# Mutating an antibody Fv against a bacterial CUE domain-containing protein

The target was a bacterial CUE domain-containing protein, or possibly one domain of it. Its site consisted mostly of loops bearing several basic side chains, with a few helical residues alongside.

Target sequence: MKADWREHIVSTPDVLRGKPRIKGTRIPVSLILGYLAAGNTIEEIKEEFPDLTKEQIVACLDYARDLSEYEVAV

Starting Fv: VH: QITLKESGPTLVKPTQTLTLTCTVSGFSLTYYDVNWIRQPPGKALEWLGVIWYDGDTKYNAAFMSRLTITKDNSKNQVVLTMNNMDPVDTATYYCARLSIGTPAEYFDYWGQGTLVTVSS VL: DIQMTQSPSSLSASVGDRVTITCKASQDIDDKLAWYQQKPGKAPKLLIYDASSRFTGVPDRFSGSGYGTDFTFTISSLQPEDIATYFCQQADSRSPTFGQGTKLEIK

The predicted pose of the binder on its target:
């Protein structure tokens, strides 16, 4: 199942200074992407954040994929 | 497993600067926010400030002119510096971790606290 | 700042009793309230968050309720190890504030 990031990711000015985060948490997208970039599996991330679902974690990847379509690669 | 521990001087003279160190274990300061909270004798707890995972800070307006929070992620240390101490600043000082399970700001793990007495 | 008024300031009860502690906020905070337990010389422990949710590992004899300004913390059957000070904390504003605490003793 492929998660649409818009169902799971939100930015609001009053939480994390508006940084994108998983809805219902204070977990920024950048934190999850950092764990993945360090080589952690989804299962290892769920051990650290037991209330997160696979869909929420994958939504962070989908957020990054969406952003990468508009960045200039030099 | 998750621990926070405050260390520093227990006696400070008026006008001096207090420096307290919170040493953490079982979690990373690159991912979690740490707060300083104090309790004067016989009074309610008072929130002093936070240092967020990315190094940004926010302070209680009542203290912000004399309060600094810094950290060293590699040493697992968060440091409170408070200038111009006064006897009314006598309190037990705690560091506490901000929960990430909900958007609201709750403190899921605390240090056991350190009593700082300010007197001549 | 949002003021948190806790009552009673101290309480004496017998093992097995139902214990109730209340917390009032000076303005509407929805369900953004936590309850903590602190034993002398020990770290505070989070028990209840979002007014009624138990934190991980907290026994089910501890419960919370409320919305808006009036909140209740309940121990359904008091145990000897529950001797502690209990305090509430609002999480609605960006500057958290705390109740003054309730010291709970066993008769």
């Amino acid at each position: 199942m492929k998660a649409d990031w818009r169902e799971h990711i939100v930015s609001t000015p009053d939480v994390l200074r508006g940084k994108p985060r998983i809805k219902g948490t204070r977990i920024p997208v950048s934190l999850i992407l950092g764990y993945l970039a360090a080589g952690n599996t989804i299962e290892e991330i769920k051990e650290e954040f037991p209330d997160l679902t696979k869909e929420q974690i994958v939504a962070c990847l989908d957020y990054a994929r969406d952003l990468s379509e508009y960045e200039v690669a030099v | 497993q998750i621990t926070l521990k405050e260390s520093g001087p227990t006696l400070v003279k008026p006008t001096q600067t207090l420096t307290l160190t919170c040493t953490v274990s079982g979690f990373s300061l690159t991912y979690y926010d740490v707060n300083w909270i104090r309790q004067p004798p016989g009074k309610a707890l008072e929130w002093l400030g936070v240092i967020w995972y990315d190094g940004d800070t926010k302070y209680n307006a009542a203290f912000m002119s004399r309060l600094t929070i810094t950290k060293d992620n590699s040493k697992n240390q968060v440091v409170l510096t408070m200038n111009n101490m006064d006897p009314v600043d006598t309190a037990t000082y705690y560091c506490a971790r901000l929960s990430i399970g909900t958007p609201a700001e709750y403190f899921d793990y605390w240090g056991q606290g350190t009593l700082v007495t300010v007197s001549s | 700042d949002i003021q948190m008024t806790q009552s009673p300031s101290s309480l004496s009860a017998s093992v097995g009793d139902r214990v109730t502690i209340t917390c009032k906020a000076s303005q509407d905070i929805d369900d953004k309230l936590a309850w903590y337990q602190q034993k002398p010389g020990k770290a505070p422990k989070l028990l209840i968050y979002d007014a009624s949710s138990r934190f991980t590992g907290v026994p089910d004899r501890f419960s919370g309720s409320g919305y808006g300004t009036d909140f209740t913390f309940t121990i359904s059957s008091l145990q000897p190890e529950d001797i502690a000070t209990y305090f509430c904390q609002q999480a609605d504003s960006r500057s958290p504030t705390f109740g003054q605490g309730t010291k709970l003793e066993i008769k």

Numbering runs sequentially along each chain, without an antibody numbering scheme. Antibody residues are labelled heavy or light, and all others belong to the target. Each step mutated the template, meaning the best design so far. However plausible they look, all structures and binding effects here were computed, not measured.

## Step 1: Heavy 52 and 54

Mutating heavy W to D at position 52 and D to Y at position 54 was computed to be unfavorable. In the template's CDR-H2, heavy W52 lay against target R17, while heavy D54 formed salt bridges with R17 and K19. The variant had no reliable pose, but swapping the aromatic and acidic positions plausibly spoiled both interactions.

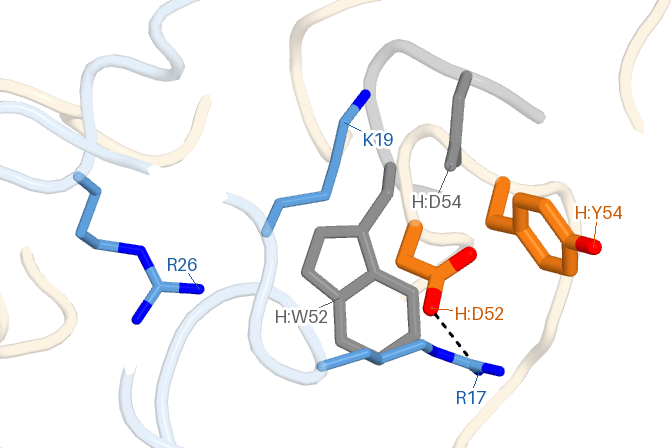
Heavy W to D at 52 and D to Y at 54, with old side chains gray, new ones orange, and target R17, K19 and R26 blue. Each close-up shows one of several predicted models, with close polar atoms joined by dashes; the discussion ignores those that don't recur across predictions.

## Step 2: Heavy 32, 101, 102 and 103

The heavy chain took Y to M at position 32, G to A at 101, T to S at 102 and P to I at 103, a set computed to be strongly unfavorable. The first three had only grazed the target, whereas heavy P103 rested on V15, G24 and T25 and hydrogen-bonded to R26 through its backbone. That made the proline a natural suspect, though no dependable pose emerged.

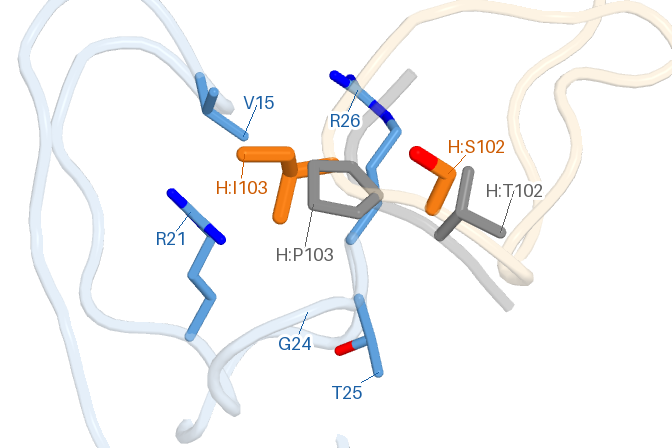
Heavy P to I at 103 and T to S at 102, near target V15, G24, T25 and R26.

## Step 3: Heavy 52 and 103

Heavy W to Y at position 52 with P to Y at position 103 was also computed to be very unfavorable, and the Fv could not be placed with confidence. Both replacements of heavy P103 had fared badly, suggesting that its compact, rigid ring shaped CDR-H3 to the target loop. Here, altered packing against R17 could also have contributed.

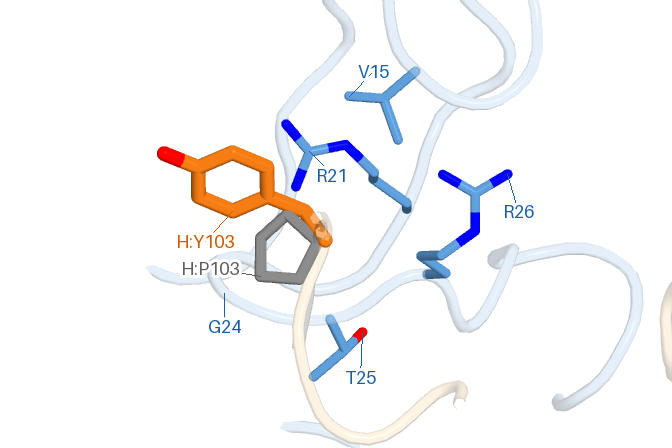
Heavy P to Y at 103, beside target V15, R21, G24, T25 and R26.

## Step 4: Heavy 99 and 102

For heavy S to L at position 99 and T to R at position 102, the computed effect was strongly unfavorable. Both small originals had brushed target R26. Crowding, or a positive charge near that arginine, might explain the result, but the new pose was uncertain.

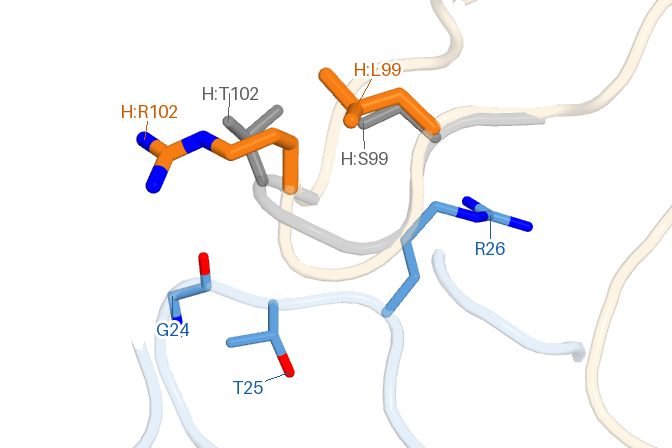
Heavy S to L at 99 and T to R at 102, overlaid on the template's pose near target G24, T25 and R26.

## Step 5: Heavy 31 and 102

Changing heavy Y to E at position 31 and T to I at position 102 was computed to be highly unfavorable. Heavy Y31 had leaned on target L31 and Y35, a largely nonpolar patch that would probably suit a carboxylate poorly. With no trustworthy pose, the isoleucine's role remained unclear.

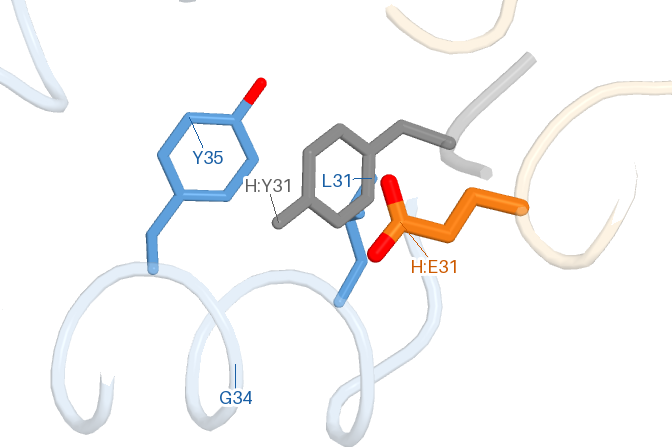
Heavy Y to E at 31, facing target L31, G34 and Y35.

## Step 6: Heavy 32 and 100

Heavy Y to W at position 32 and I to L at position 100 were together computed to be favorable, and both entered the template. Heavy W32 packed against target F49, which the tyrosine had only skimmed. Heavy L100 kept the backbone-to-backbone hydrogen bond with R26 and the contacts with I27 and F49, and added packing against R26. The larger ring, the shifted branch point or both may have improved the fit.

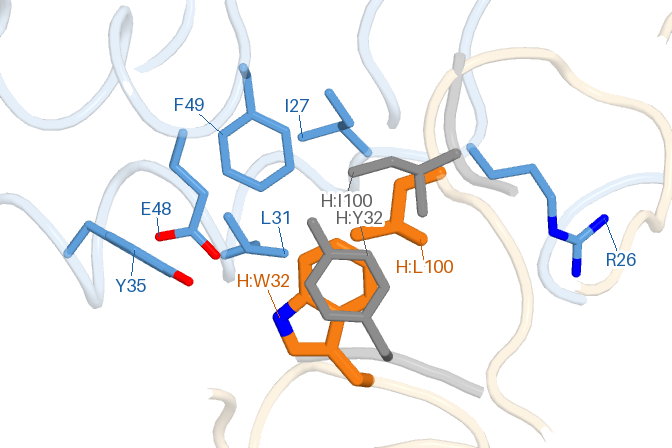
Heavy Y to W at 32 and I to L at 100, with target R26, I27 and F49.

## Step 7: Heavy 31, 99, 100 and 105

Combining heavy Y to R at position 31, S to D at 99, L to I at 100 and E to D at 105 was computed to be strongly unfavorable. No reliable pose resulted. Heavy E105 had formed a salt bridge with target R26, which the shorter aspartate might not reach. The set also removed the ring lying on L31, G34 and Y35, so blame could not be assigned.

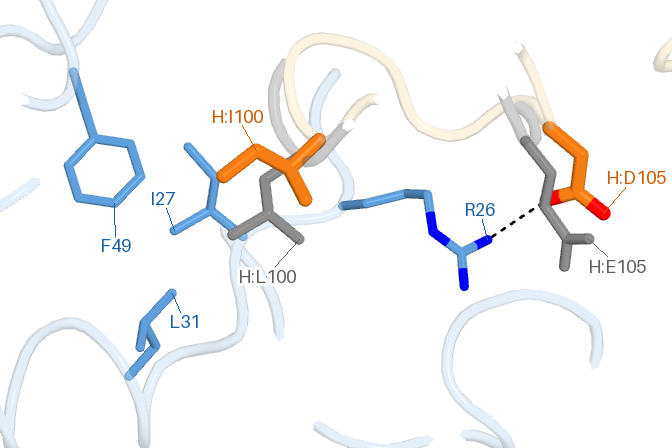
Heavy L to I at 100 and E to D at 105, near target R26, I27 and F49.

## Step 8: Heavy 56 and 101

With heavy D to I at position 56 and G to N at position 101, the computed change was favorable, and the pair was carried forward. Heavy I56 packed against target R17 in place of a salt bridge, a reminder that arginine also offers nonpolar surface. Heavy N101 touched G24 and T25 as lightly as glycine had, while heavy P103 gained contact with R21. Neither mutation was tested alone.

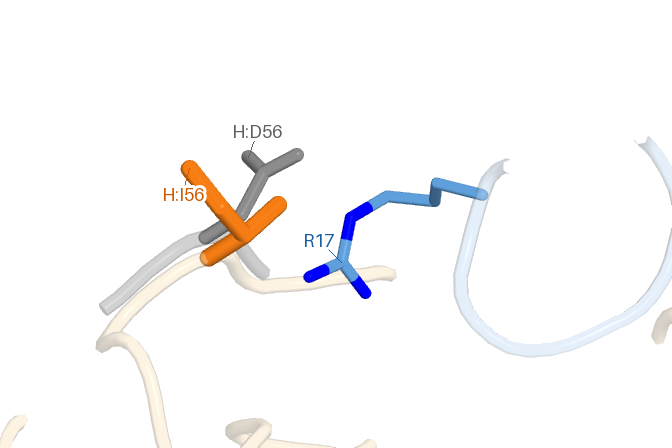
Heavy D to I at 56, next to target R17.

## Step 9: Heavy 53 and 54

Heavy Y to E at position 53 plus D to Q at position 54 was computed to be unfavorable. Heavy E53 formed a salt bridge with target R17 but gave up the tyrosine's packing against K19 and P28. Heavy Q54 held no lasting contact where aspartate had paired with R17 and K19, and heavy Y31 shifted from G34 and Y35 toward S30. One new ion pair apparently could not repay those losses.

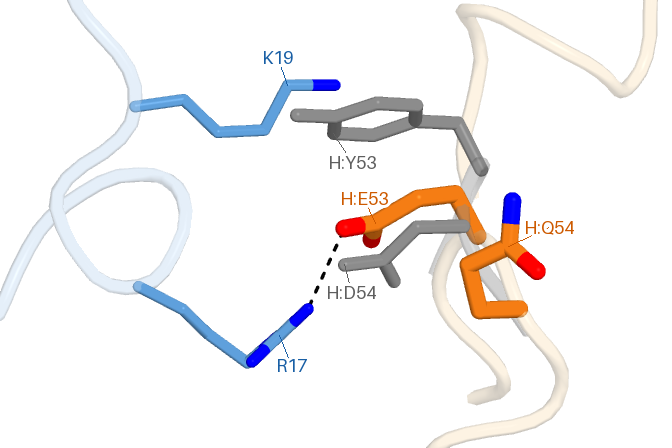
Heavy Y to E at 53 and D to Q at 54 near target R17 and K19, with the template overlaid on the new pose.

## Step 10: Heavy 100 and 102

Mutating heavy L to P at position 100 and T to R at position 102 was computed to be very unfavorable. Heavy P100 retained the backbone hydrogen bond to target R26 but stopped packing against it, and heavy P103 lost R21. In return, heavy R102 hydrogen-bonded to the G24 backbone and heavy L98 settled against R26. Both variants carrying heavy R102 did badly, hinting at repulsion from this basic loop, though neither isolated it.

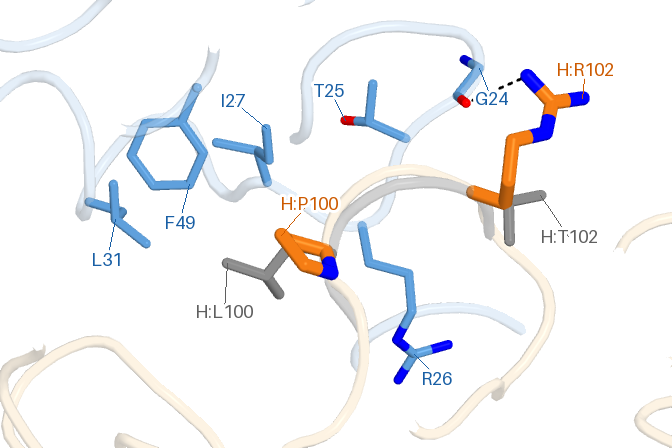
Heavy L to P at 100 and T to R at 102, with target G24, R26, I27 and F49.

## Step 11: Heavy 98 and light 94

Heavy L to I at position 98 and light R to K at position 94 were computed to be favorable and joined the template. Heavy I98 turned a glancing touch on target R26 into packing, and heavy D33 gained a salt bridge to the same arginine. Light position 94 had no stable contact before or after, so a better enclosure of R26 seemed the likelier explanation.

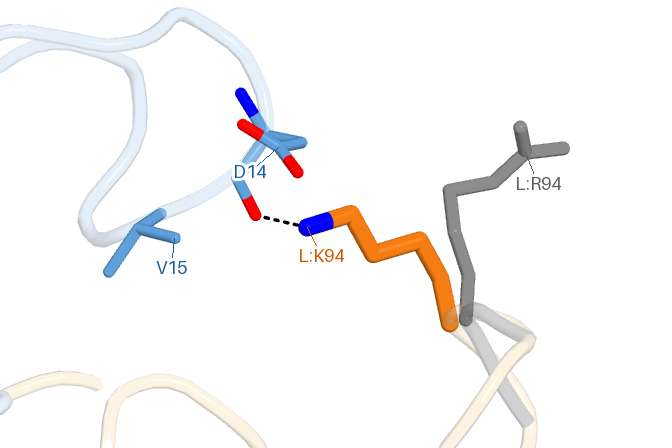
Light R to K at 94, near target D14 and V15.

## Step 12: Heavy 56 and 104

Trimming heavy I to V at position 56 and A to G at position 104 was computed to be roughly neutral, so the template stood. Heavy V56 still lay against target R17, and heavy G104 grazed R26 as alanine had. The deleted methyl groups appeared dispensable.

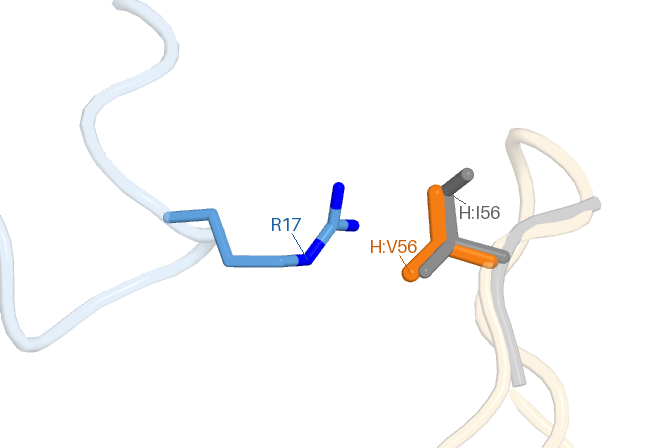
Heavy I to V at 56, beside target R17.

## Step 13: Heavy 33, 53, 100 and 101

The heavy mutations D to N at position 33, Y to A at 53, L to F at 100 and N to E at 101 were computed to be highly unfavorable. They removed a charge paired with target R26 and a ring resting on L16, K19 and P28, while enlarging the side chain facing I27 and F49. Any of these could have hurt, and no convincing pose emerged.

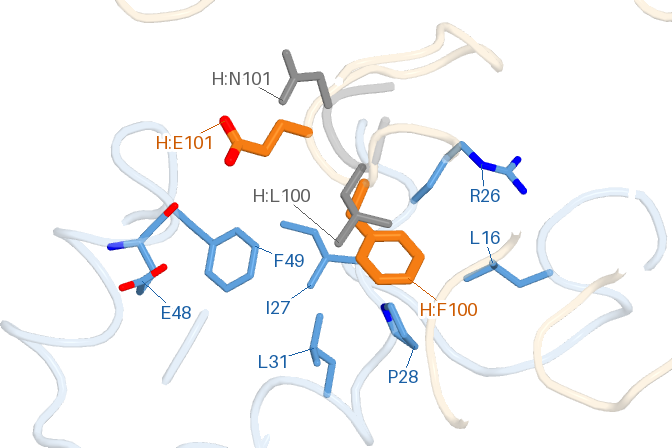
Heavy L to F at 100 and N to E at 101, with target R26, I27 and F49.

## Step 14: Heavy 32 and 100

Reverting heavy W to Y at position 32 and L to I at position 100 was computed to be strongly unfavorable. Heavy Y32 only brushed target L31 and F49, although heavy I100 kept all of leucine's partners. Elsewhere, heavy D54 stopped packing against K19, and heavy P103 against R21. The direction agreed with step 6, but these modest shifts hardly explained the size.

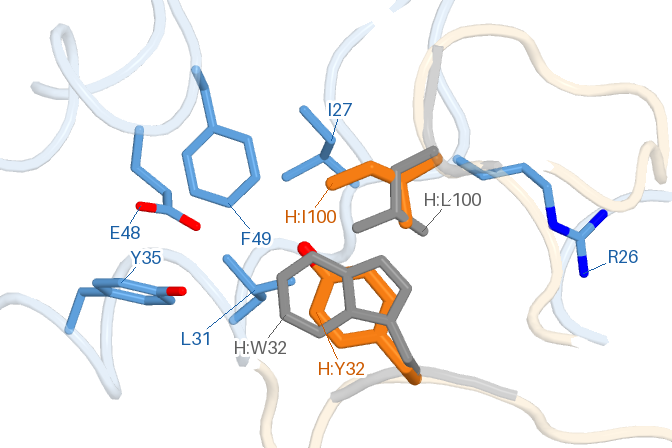
Heavy W to Y at 32 and L to I at 100, near target R26, I27, L31 and F49.

## Step 15: Heavy 31, 32, 54 and 100

For heavy Y to M at position 31, W to F at 32, D to I at 54 and L to D at 100, the computed outcome was very unfavorable, with no dependable pose. Likely costs included losing the acid paired with target R17 and K19, and pushing a carboxylate toward nonpolar I27 and F49.

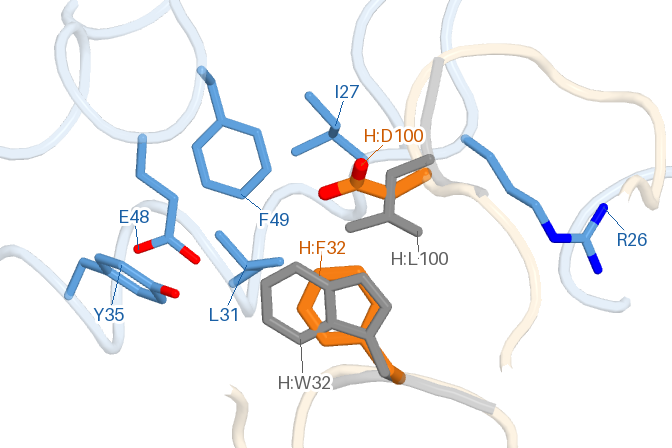
Heavy W to F at 32 and L to D at 100, overlaid on the template's pose by target R26, I27 and F49.

## Step 16: Heavy 32 and 102, light 92 and 95

Heavy W to Y at position 32 and T to S at 102, with light D to Y at 92 and S to A at 95, were computed to be favorable, and all four were kept. Heavy Y32 and heavy S102 touched the target only faintly, and neither light position held a contact. Heavy Y53 gained a hydrogen bond to the L16 backbone but left P28, while heavy Y31 lost packing against Y35, and heavy D54 against K19.

These contacts did not clearly explain the gain. Since tyrosine was tolerated here, the loss of heavy L100 looked the likelier cause in step 14.

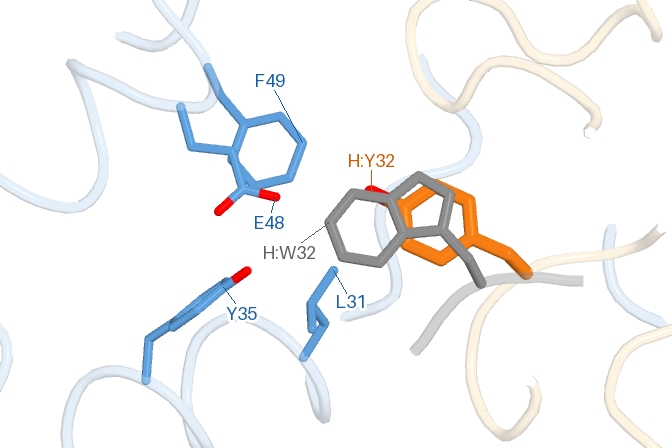
Heavy W to Y at 32, with target L31, Y35, E48 and F49.

## Step 17: Heavy 31, 33, 100 and 102

Introducing heavy Y to G at position 31, D to G at 33, L to R at 100 and S to D at 102 was computed to be strongly unfavorable. The glycines removed side chains that had engaged target S30, L31 and R26, and the arginine probably brought like charge close to R26. The pose was too uncertain to confirm either cost.

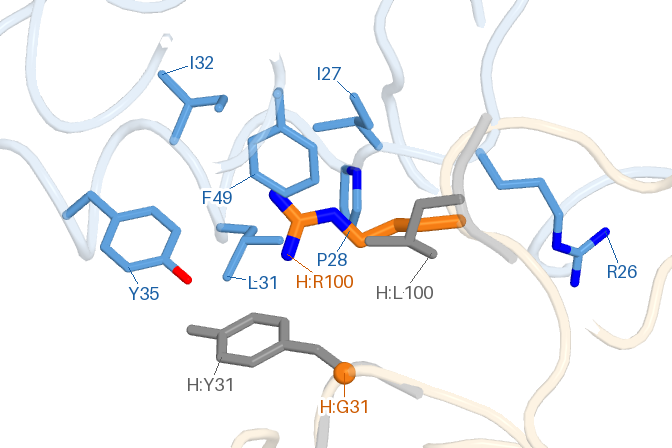
Heavy Y to G at 31 and L to R at 100, overlaid on the template's pose near target R26, I27, L31 and F49.

## Step 18: Heavy 31 and 53

Heavy Y to F at position 31 with Y to L at position 53 was computed to be unfavorable. Both kept their packing partners, but heavy L53 lost the hydrogen bond to the target's L16 backbone. That loss may have outweighed new packing by heavy D54 against R17 and light K94 against D14.

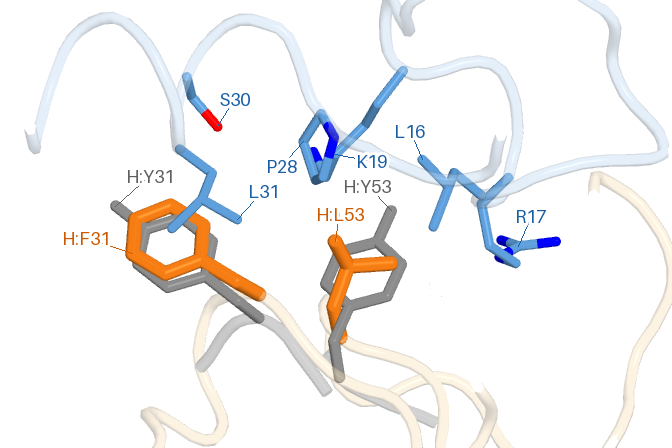
Heavy Y to F at 31 and Y to L at 53, with target L16, K19, S30 and L31.

## The final design and what the target wants

The best design came from step 16, also carried heavy L100 from step 6 and the mutations of steps 8 and 11, and was computed to be far more favorable than the start.

Final Fv: VH: QITLKESGPTLVKPTQTLTLTCTVSGFSLTYYDVNWIRQPPGKALEWLGVIWYDGITKYNAAFMSRLTITKDNSKNQVVLTMNNMDPVDTATYYCARISLNSPAEYFDYWGQGTLVTVSS VL: DIQMTQSPSSLSASVGDRVTITCKASQDIDDKLAWYQQKPGKAPKLLIYDASSRFTGVPDRFSGSGYGTDFTFTISSLQPEDIATYFCQQAYSKAPTFGQGTKLEIK

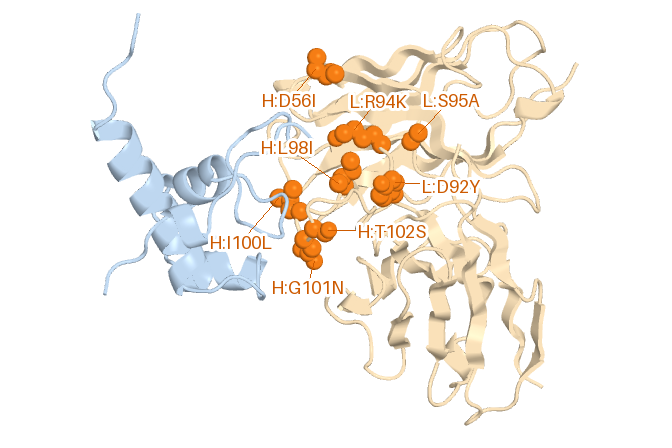
The final complex, with the target pale blue, the Fv pale orange, and side chains differing from the start as orange spheres.

The predictions favored surrounding two target arginines with both acids and packing surface. R26 paired with heavy D33 and heavy E105 and hydrogen-bonded to the backbones of heavy L100 and heavy P103. The leucine also covered I27 and F49, and the proline V15, G24 and T25. R17 met an acid at heavy 54, tryptophan at heavy 52, and isoleucine or valine at heavy 56.

Around that core, the favored design placed an aromatic ring at heavy 31 against S30 and L31, and a hydrogen-bonding tyrosine at heavy 53 by L16 and K19. The light chain added only a hydrogen bond from light K94 to the D14 backbone.

Because mutations always came in groups, single-position lessons remained inferences. With that caution, the predictions argued against replacing heavy L100, heavy P103 or heavy Y53, neutralizing heavy D33 or heavy D54, and placing a charge at heavy 31 or a bulky side chain at heavy 102.